The target was a rubrerythrin diiron-binding domain-containing protein from Eubacteriales.

Target sequence: MEETKYIYADKSEYPEVCVQEKNRQYAAAMLGNVGACDSEMSAVSLYFYNGVIAEGKFEEISECFHKISIVEMHHLHTFATLANLLGADPRMWSVERGRYRYWSGACNQYSRNIGDILQNALRGEQQTIAKYRRQKEWIQDCHIRKILERIILDEQCHVKIFEQLCDRYVH

Starting minibinder: MTLYELLAELGDEYGLMVSGGKWPDGFDPTKLTPEQRAELRARVIAELEALGIPYSDEEYDAAEAAYIAEAEENERERRAR

Backbone model:
Amino acid sequence: MEETKYIYADKSEYPEVCVQEKNRQYAAAMLGNVGACDSEMSAVSLYFYNGVIAEGKFEEISECFHKISIVEMHHLHTFATLANLLGADPRMWSVERGRYRYWSGACNQYSRNIGDILQNALRGEQQTIAKYRRQKEWIQDCHIRKILERIILDEQCHVKIFEQLCDRYVH
Amino acid sequence: MTLYELLAELGDEYGLMVSGGKWPDGFDPTKLTPEQRAELRARVIAELEALGIPYSDEEYDAAEAAYIAEAEENERERRAR
Repeated sequence: MEETKYIYADKSEYPEVCVQEKNRQYAAAMLGNVGACDSEMSAVSLYFYNGVIAEGKFEEISECFHKISIVEMHHLHTFATLANLLGADPRMWSVERGRYRYWSGACNQYSRNIGDILQNALRGEQQTIAKYRRQKEWIQDCHIRKILERIILDEQCHVKIFEQLCDRYVH
Repeated sequence: MTLYELLAELGDEYGLMVSGGKWPDGFDPTKLTPEQRAELRARVIAELEALGIPYSDEEYDAAEAAYIAEAEENERERRAR
């Protein structure tokens, strides 16, 4: 049986990771992409878990989550680098309702049901795209906007993968 | 994603947009003007509709009250230090 090949990331190179100047508002936004409950840290850790849950029974799904989590780790590194350049300490945390809050695994929606796992991952990718598009709306730093645009291309690849997996496994 | 979770995410983002650089230490959602609260509500409703998440005005008012209450509690804890 021939193996189905998925596209896990866009072919274009990532833009240079730099900023025009230090900026506290932009730093807080980049920290939110690092360590909020809706963040790259959540994506990395949840997809790691989903990969383990799918092992042995849904090997195609398990491999997809593994490879996607590696792409999300690159996104995590990129946003943490931006937060640092913008003047924040890039810990796994975010500013929520006026307070620093450390990221926790409790942010994730764990499930052992493969249908829930796939539908939640698809919805999460779509929400992430919406989040980054909103950030592009108000962030004026062109370097950050180019990074957001480039990362959205990867998330669109993930949406396509999860749509295909849902079609095959969710009835 | 719940209505509260979306409101909290967009509310914190909106605070960054309007704070003039005082976030994270100085933004207090209890001090949003009526105009700012209306704008935030419109942004949240647009996103709820785009995501197909049902809501009512009563549910929104409850979520907003919870959001503001969390911000007030965090501020009280900060001042107590």

All structures and binding effects described here were computed, and none was measured in an experiment.

## Mutant 1

The swap p.Met17Ala shortened a side chain in the binder's first helix that lay against target Trp138. It ranked worse than the start. Ala17 made no steady contact, and binder Met1 left target Gln127. Alanine was probably too short to reach the indole ring.

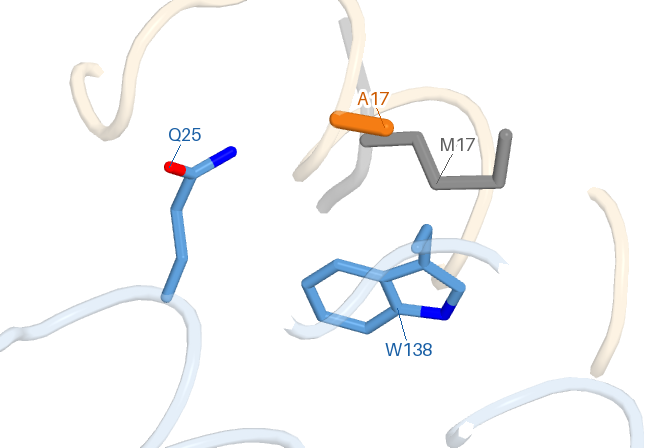
The p.Met17Ala swap near target Gln25 and Trp138, with the old side chain gray, the new one orange and target residues blue. Throughout, dashed lines are the polar contacts of just the one model drawn; a bond that most other predictions lack is treated as absent in the text.

## Mutant 2

In p.Trp23Leu/p.Glu47Tyr, the loop tryptophan had grazed target Arg24 and Val95, while the second-helix glutamate had formed a salt bridge with target Arg134. The pair was predicted to be harmful. The binder could not be placed reliably, so lost charge pairing was only a possible cause.

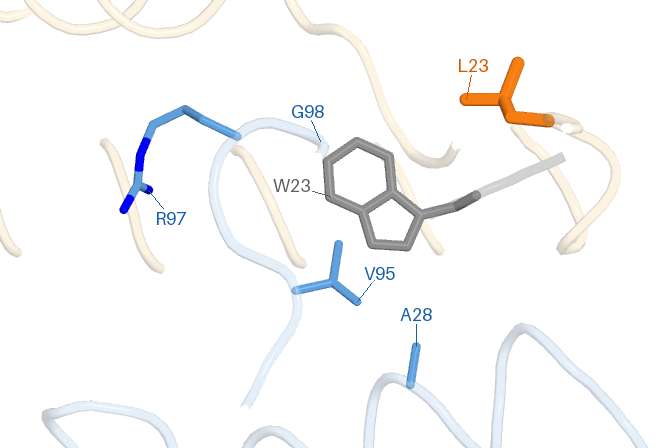
The p.Trp23Leu swap, overlaid on the earlier pose, near target Ala28, Val95, Arg97 and Gly98.

## Mutant 3

Next came p.Lys22Tyr/p.Leu51Phe/p.Asn74Phe. Loop residue Lys22 had no steady partner, second-helix Leu51 touched target Gln127, and third-helix Asn74 hydrogen-bonded to the target's Arg97 backbone and leaned on its Arg99.

The mutant ranked better and became the running best. Tyr22 met target Arg24, Ala28 and Val95, Phe51 covered target Gln126, Gln127 and Ala130, and Phe74 lay on target Arg97 and Arg99, although binder Ala71 eased off that Arg97. The rings probably buried more surface, but their contributions could not be separated here.

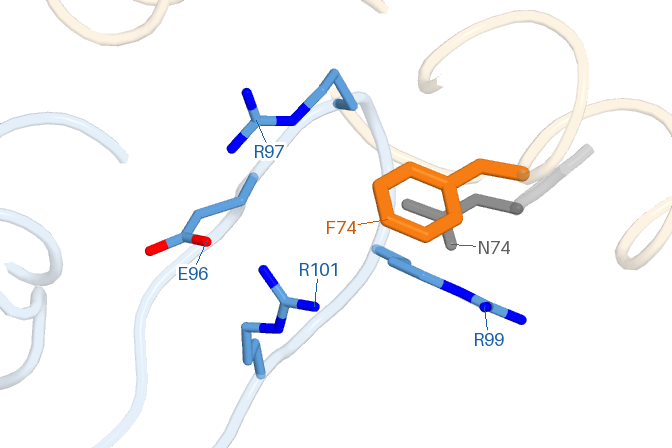
The p.Asn74Phe swap among target Glu96, Arg97, Arg99 and Arg101.

## Mutant 4

Both swaps in p.Tyr67Phe/p.Ala71Val lay in the third helix, where Tyr67 rested on target Arg97 and Ala71 just brushed it. They were predicted to be helpful and were carried forward. Both new residues pressed on that arginine, perhaps suiting its hydrocarbon stem. Binder Asp12 and Phe74 gained contacts with target Glu96 and Gly98, respectively, while binder Glu13 lost its packing against target Arg134 and binder Glu70 its salt bridge to target Arg101.

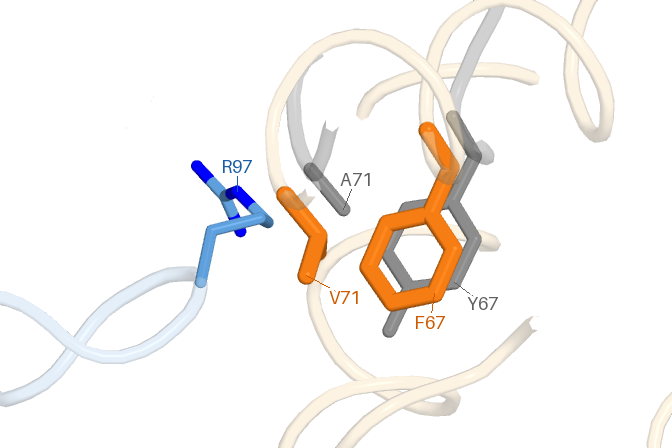
The p.Tyr67Phe/p.Ala71Val swaps beside target Arg97.

## Mutant 5

Before p.Tyr22Asn/p.Phe74Tyr, the tyrosine touched target Val95 and the phenylalanine target Gly98 and Arg99. This combination ranked worse than the running best. Tyr74 kept those contacts and hydrogen-bonded to the Gly98 backbone, but Asn22 found no steady partner. Losing the loop's tyrosine ring may have outweighed the new bond, even though binder Trp23 took over at target Val95.

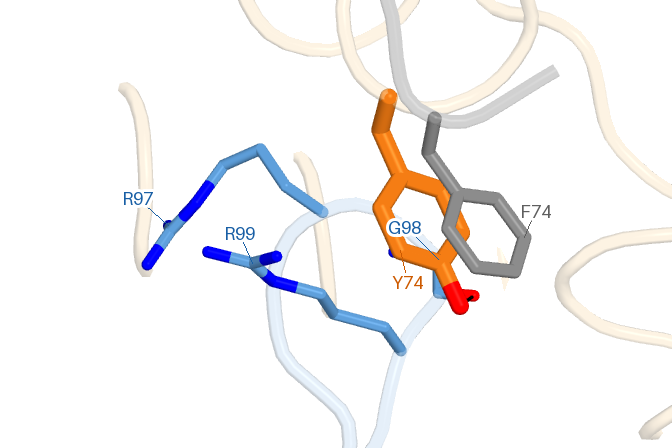
The p.Phe74Tyr swap beside target Arg97, Gly98 and Arg99.

## Mutant 6

With p.Asp25Pro, a loop aspartate that by now only skimmed target Arg24 was replaced. The change was predicted to be harmful. Pro25 made glancing contact with target Gly98, which explained little; proline may have restricted the loop unfavorably.

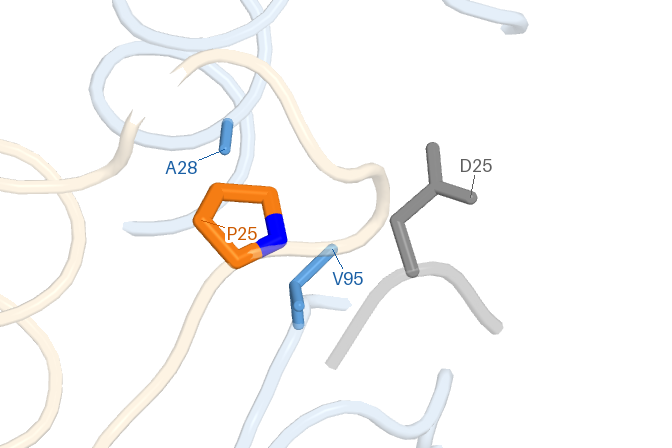
The p.Asp25Pro swap near target Ala28 and Val95, with the old binder overlaid on the new pose.

## Mutant 7

The swap p.Glu47Gln neutralized a salt-bridge partner of target Arg134, and it ranked worse. Gln47 still hydrogen-bonded to the arginine, and binder Met1 regained target Gln127. Since glutamine and glutamate are nearly the same shape, the charge itself probably mattered.

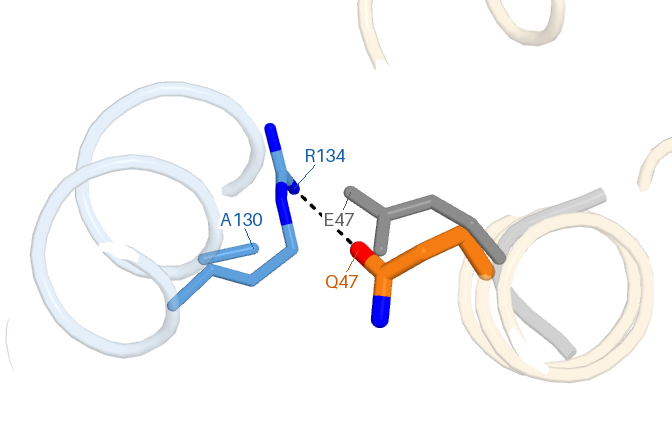
The p.Glu47Gln swap beside target Ala130 and Arg134.

## Mutant 8

On its own, p.Phe51Leu restored leucine where the ring had covered target Gln126, Gln127 and Ala130. It ranked far worse, and no dependable binding pose emerged. The broad ring apparently fitted the space over the small alanine in a way leucine could not.

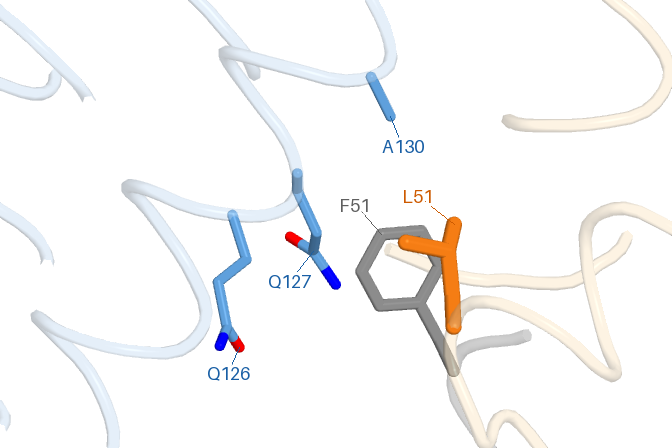
The p.Phe51Leu swap against target Gln126, Gln127 and Ala130.

## Mutant 9

The set p.Glu47Gln/p.Phe51Leu/p.Phe67Tyr altered the partners of target Arg134, the target patch around Ala130, and target Arg97, respectively. It was predicted to be very harmful. The binder's placement was again uncertain. The leucine could have sufficed for that, so little was learned about Tyr67.

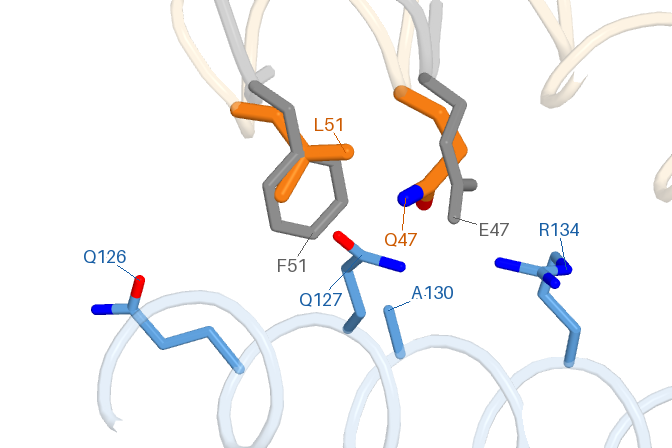
The p.Glu47Gln/p.Phe51Leu swaps near target Gln126, Gln127, Ala130 and Arg134.

## Mutant 10

In the third helix, p.Glu70Asp shortened an acid that lay along target Arg97 and paired with its charge. The result ranked far worse. Yet Asp70 kept both interactions and added a salt bridge to target Arg99, so the contacts did not account for the drop.

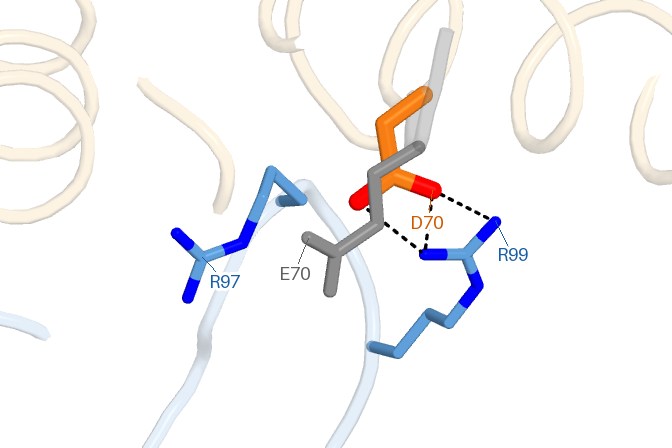
The p.Glu70Asp swap beside target Arg97 and Arg99.

## Mutant 11

The starting residues returned in p.Val71Ala/p.Phe74Asn, where valine had touched target Arg97 and phenylalanine target Gly98 and Arg99. Ranking better, this became the running best. Ala71 still reached target Arg97, and Asn74 recovered its hydrogen bond to that residue's backbone while resting on target Arg99. Binder Trp23 also settled against target Ala28 and Val95. The exposed backbone may have favored a small amide, and the bulkier residues may have been passengers in the earlier gains.

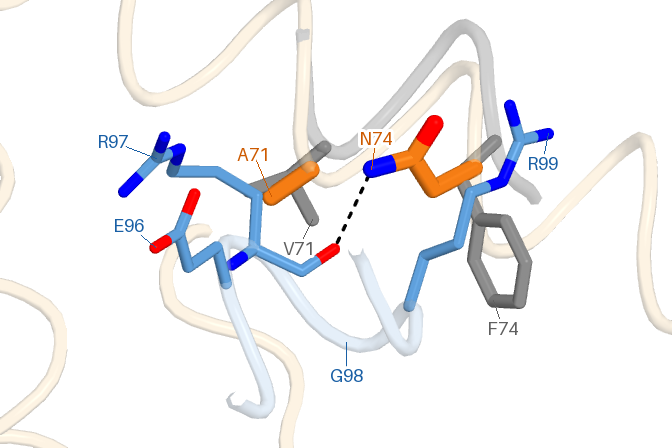
The p.Val71Ala/p.Phe74Asn swaps along target Glu96, Arg97, Gly98 and Arg99.

## Mutant 12

The pair p.Phe51Leu/p.Phe67Tyr replaced the rings lying on the target's Ala130 patch and on its Arg97. It was predicted to be strongly harmful. Leu51 reached only target Gln127, Tyr67 stayed on the arginine, and binder Leu16 and Trp23 shed contacts. Reduced coverage at position 51 was the likeliest cause, given that swap's effect alone.

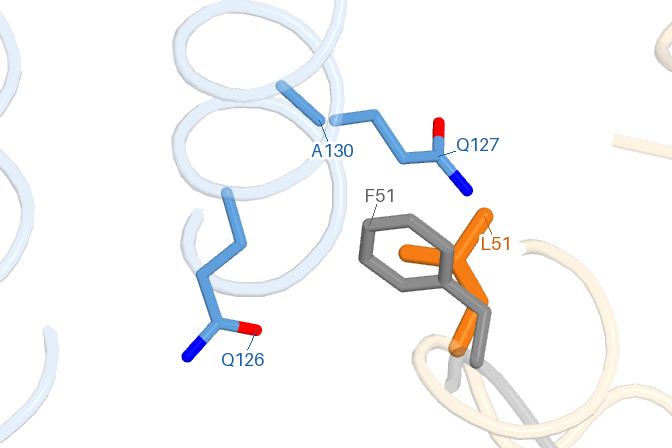
The p.Phe51Leu swap facing target Gln126, Gln127 and Ala130.

## Mutant 13

Late in the third helix, p.Glu77Asp trimmed the salt-bridge partner of target Arg99. It was predicted to be harmless, ranking about level, and was not kept. Asp77 preserved the bridge, suggesting that length mattered little here, although binder Trp23 lost contact with target Arg24 and Ala28.

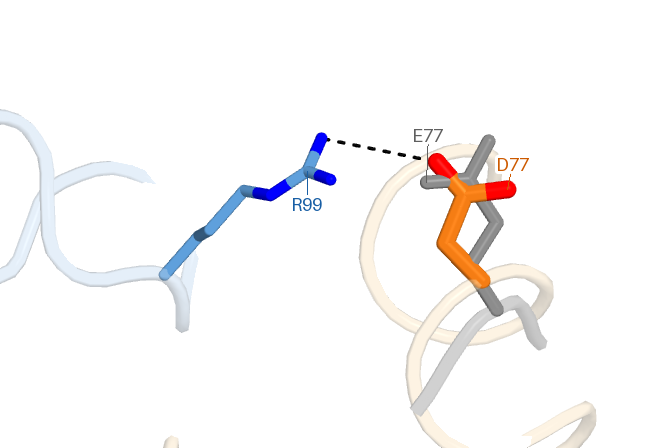
The p.Glu77Asp swap beside target Arg99.

## Mutant 14

The swap p.Leu10Ile moved the branch point of a first-helix side chain resting on target Arg134. It ranked better and joined the running best. Ile10 held the same contact, while binder Glu9 gained packing and a salt bridge with target Lys131, and binder Leu16 met target Gln25. A subtle reseating of the helix could explain the benefit.

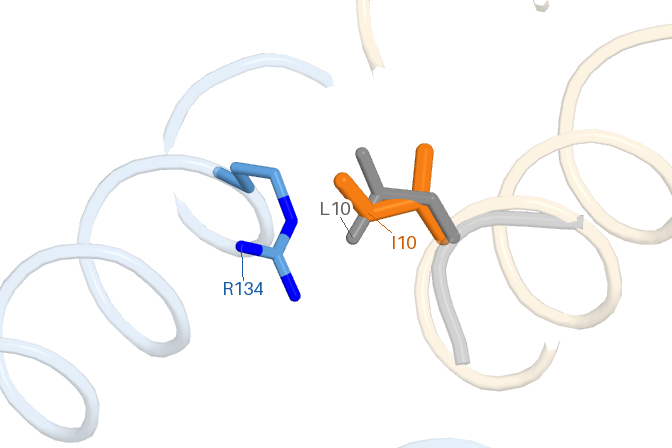
The p.Leu10Ile swap against target Arg134.

## Mutant 15

In p.Glu13Asp/p.Phe51Gln/p.Glu77Arg, first-helix Glu13 had touched target Trp138 and paired with target Arg134, Phe51 had covered the target's Ala130 patch, and Glu77 had paired with target Arg99. The mutant ranked far worse. Asp13 lost its bridge, Gln51 engaged only target Gln127, and Arg77 put positive charge beside target Arg99. Any of these could have hurt, and a new bridge from binder Arg43 to target Glu137 did not compensate.

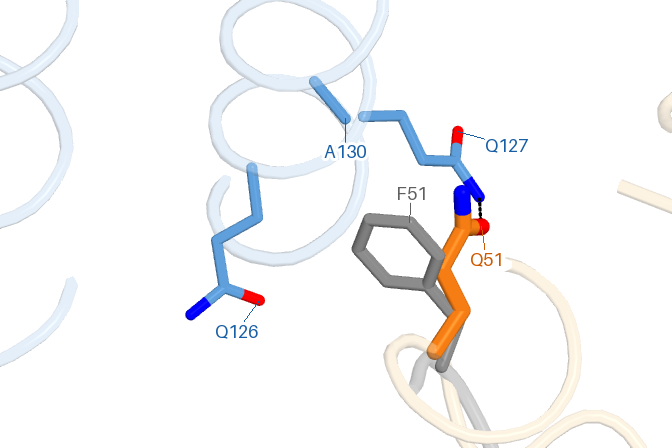
The p.Phe51Gln swap near target Gln126, Gln127 and Ala130.

## Mutant 16

Before p.Gly20Ser/p.Trp23Gln/p.Asn74Tyr, the loop glycine grazed target Gln25, the tryptophan lay on target Ala28, Val95 and Tyr100, and the asparagine held the target's Arg97 backbone and touched its Arg99. Together the swaps were predicted to be harmful. Ser20 added nothing, Gln23 merely brushed target Arg24, and Tyr74 touched target Arg97, Arg99 and Arg101 without the hydrogen bond. Losing that bond or the indole's nonpolar contacts was plausibly responsible.

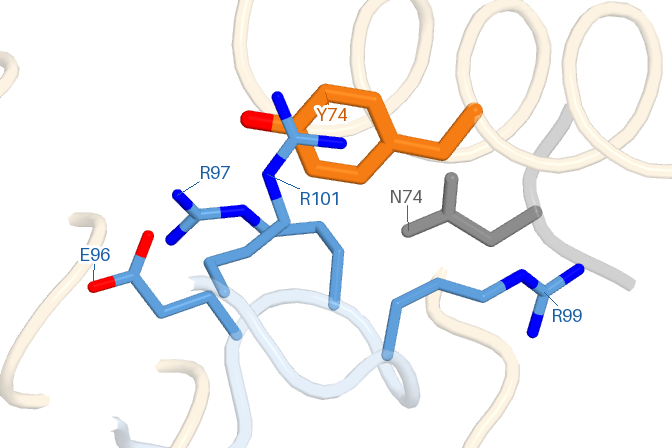
The p.Asn74Tyr swap among target Glu96, Arg97, Arg99 and Arg101.

## Mutant 17

With p.Met17Ile/p.Glu47Leu, branched hydrophobic residues replaced the partners of target Trp138 and Arg134. The design ranked far worse and had no trustworthy pose. Leucine cannot form a salt bridge, which fitted the earlier losses at position 47, though isoleucine may also have contributed.

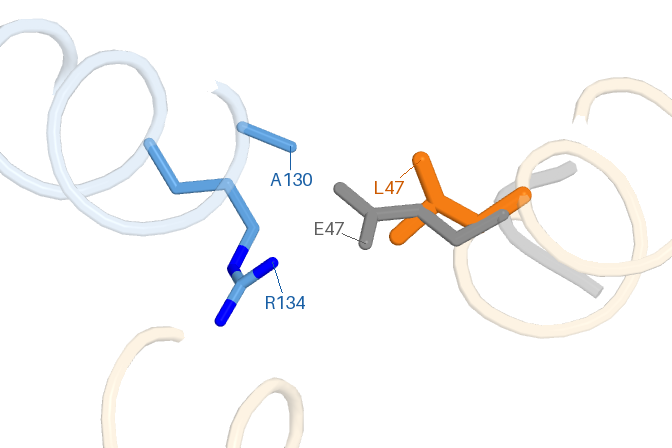
The p.Glu47Leu swap, overlaid on the earlier pose, near target Ala130 and Arg134.

## Mutant 18

The swaps p.Met17Lys/p.Glu70Asp put a charge on the residue against target Trp138 and shortened the acid paired with target Arg97. They were predicted to be very harmful, leaving the binder's position unresolved. Asp70 had already been costly alone, so lysine's share was unclear.

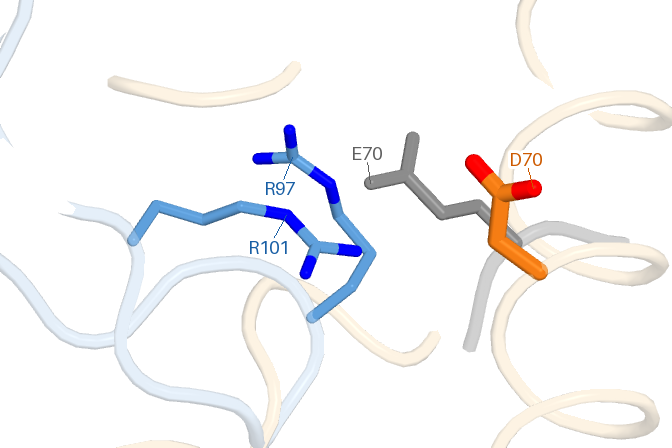
The p.Glu70Asp swap, overlaid on the earlier pose, near target Arg97 and Arg101.

## What the predictions favored

The best design was mutant 14, which carried p.Leu10Ile/p.Lys22Tyr/p.Leu51Phe/p.Tyr67Phe. It ranked far better than the start and had a confidently predicted interface.

Final sequence: MTLYELLAEIGDEYGLMVSGGYWPDGFDPTKLTPEQRAELRARVIAELEAFGIPYSDEEYDAAEAAFIAEAEENERERRAR

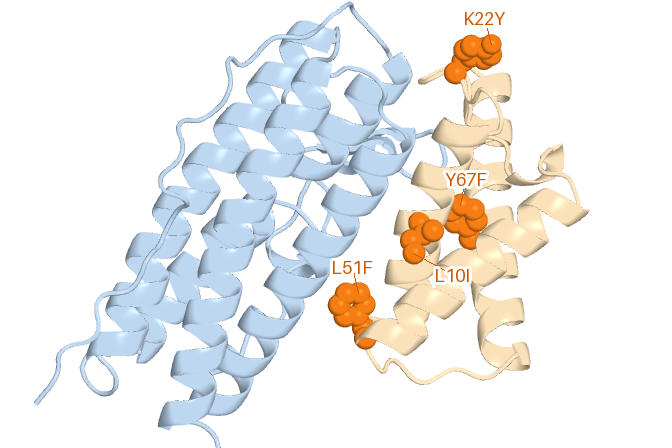
The final complex, with the target pale blue, the binder pale orange and side chains changed from the start as orange spheres.

The predictions most clearly favored phenylalanine at binder position 51, spanning target Gln126, Gln127 and Ala130. Nearby, they favored surrounding target Arg134 with the binder's Ile10 and its acids Glu9, Glu13 and Glu47, while binder Leu16 and Met17 offered long nonpolar side chains to target Trp138.

At target Arg97 and Arg99, the preferred binder supplied Asp12, a full-length Glu70, either acid at 77, and Ala71 alongside the backbone-bonding Asn74. Its Trp23 covered target Ala28, Val95 and Tyr100. Binder Tyr22 and Phe67 were less certain contributors: neither was tested alone, and Tyr22 had no steady contact in the final model.

The predictions argued against removing the ring at binder position 51, neutralizing 47, shortening 17 or 70, or placing proline at 25. On the weaker evidence of combined swaps, they also disfavored a shorter acid at 13, loss of the loop aromatics and a positive charge at 77.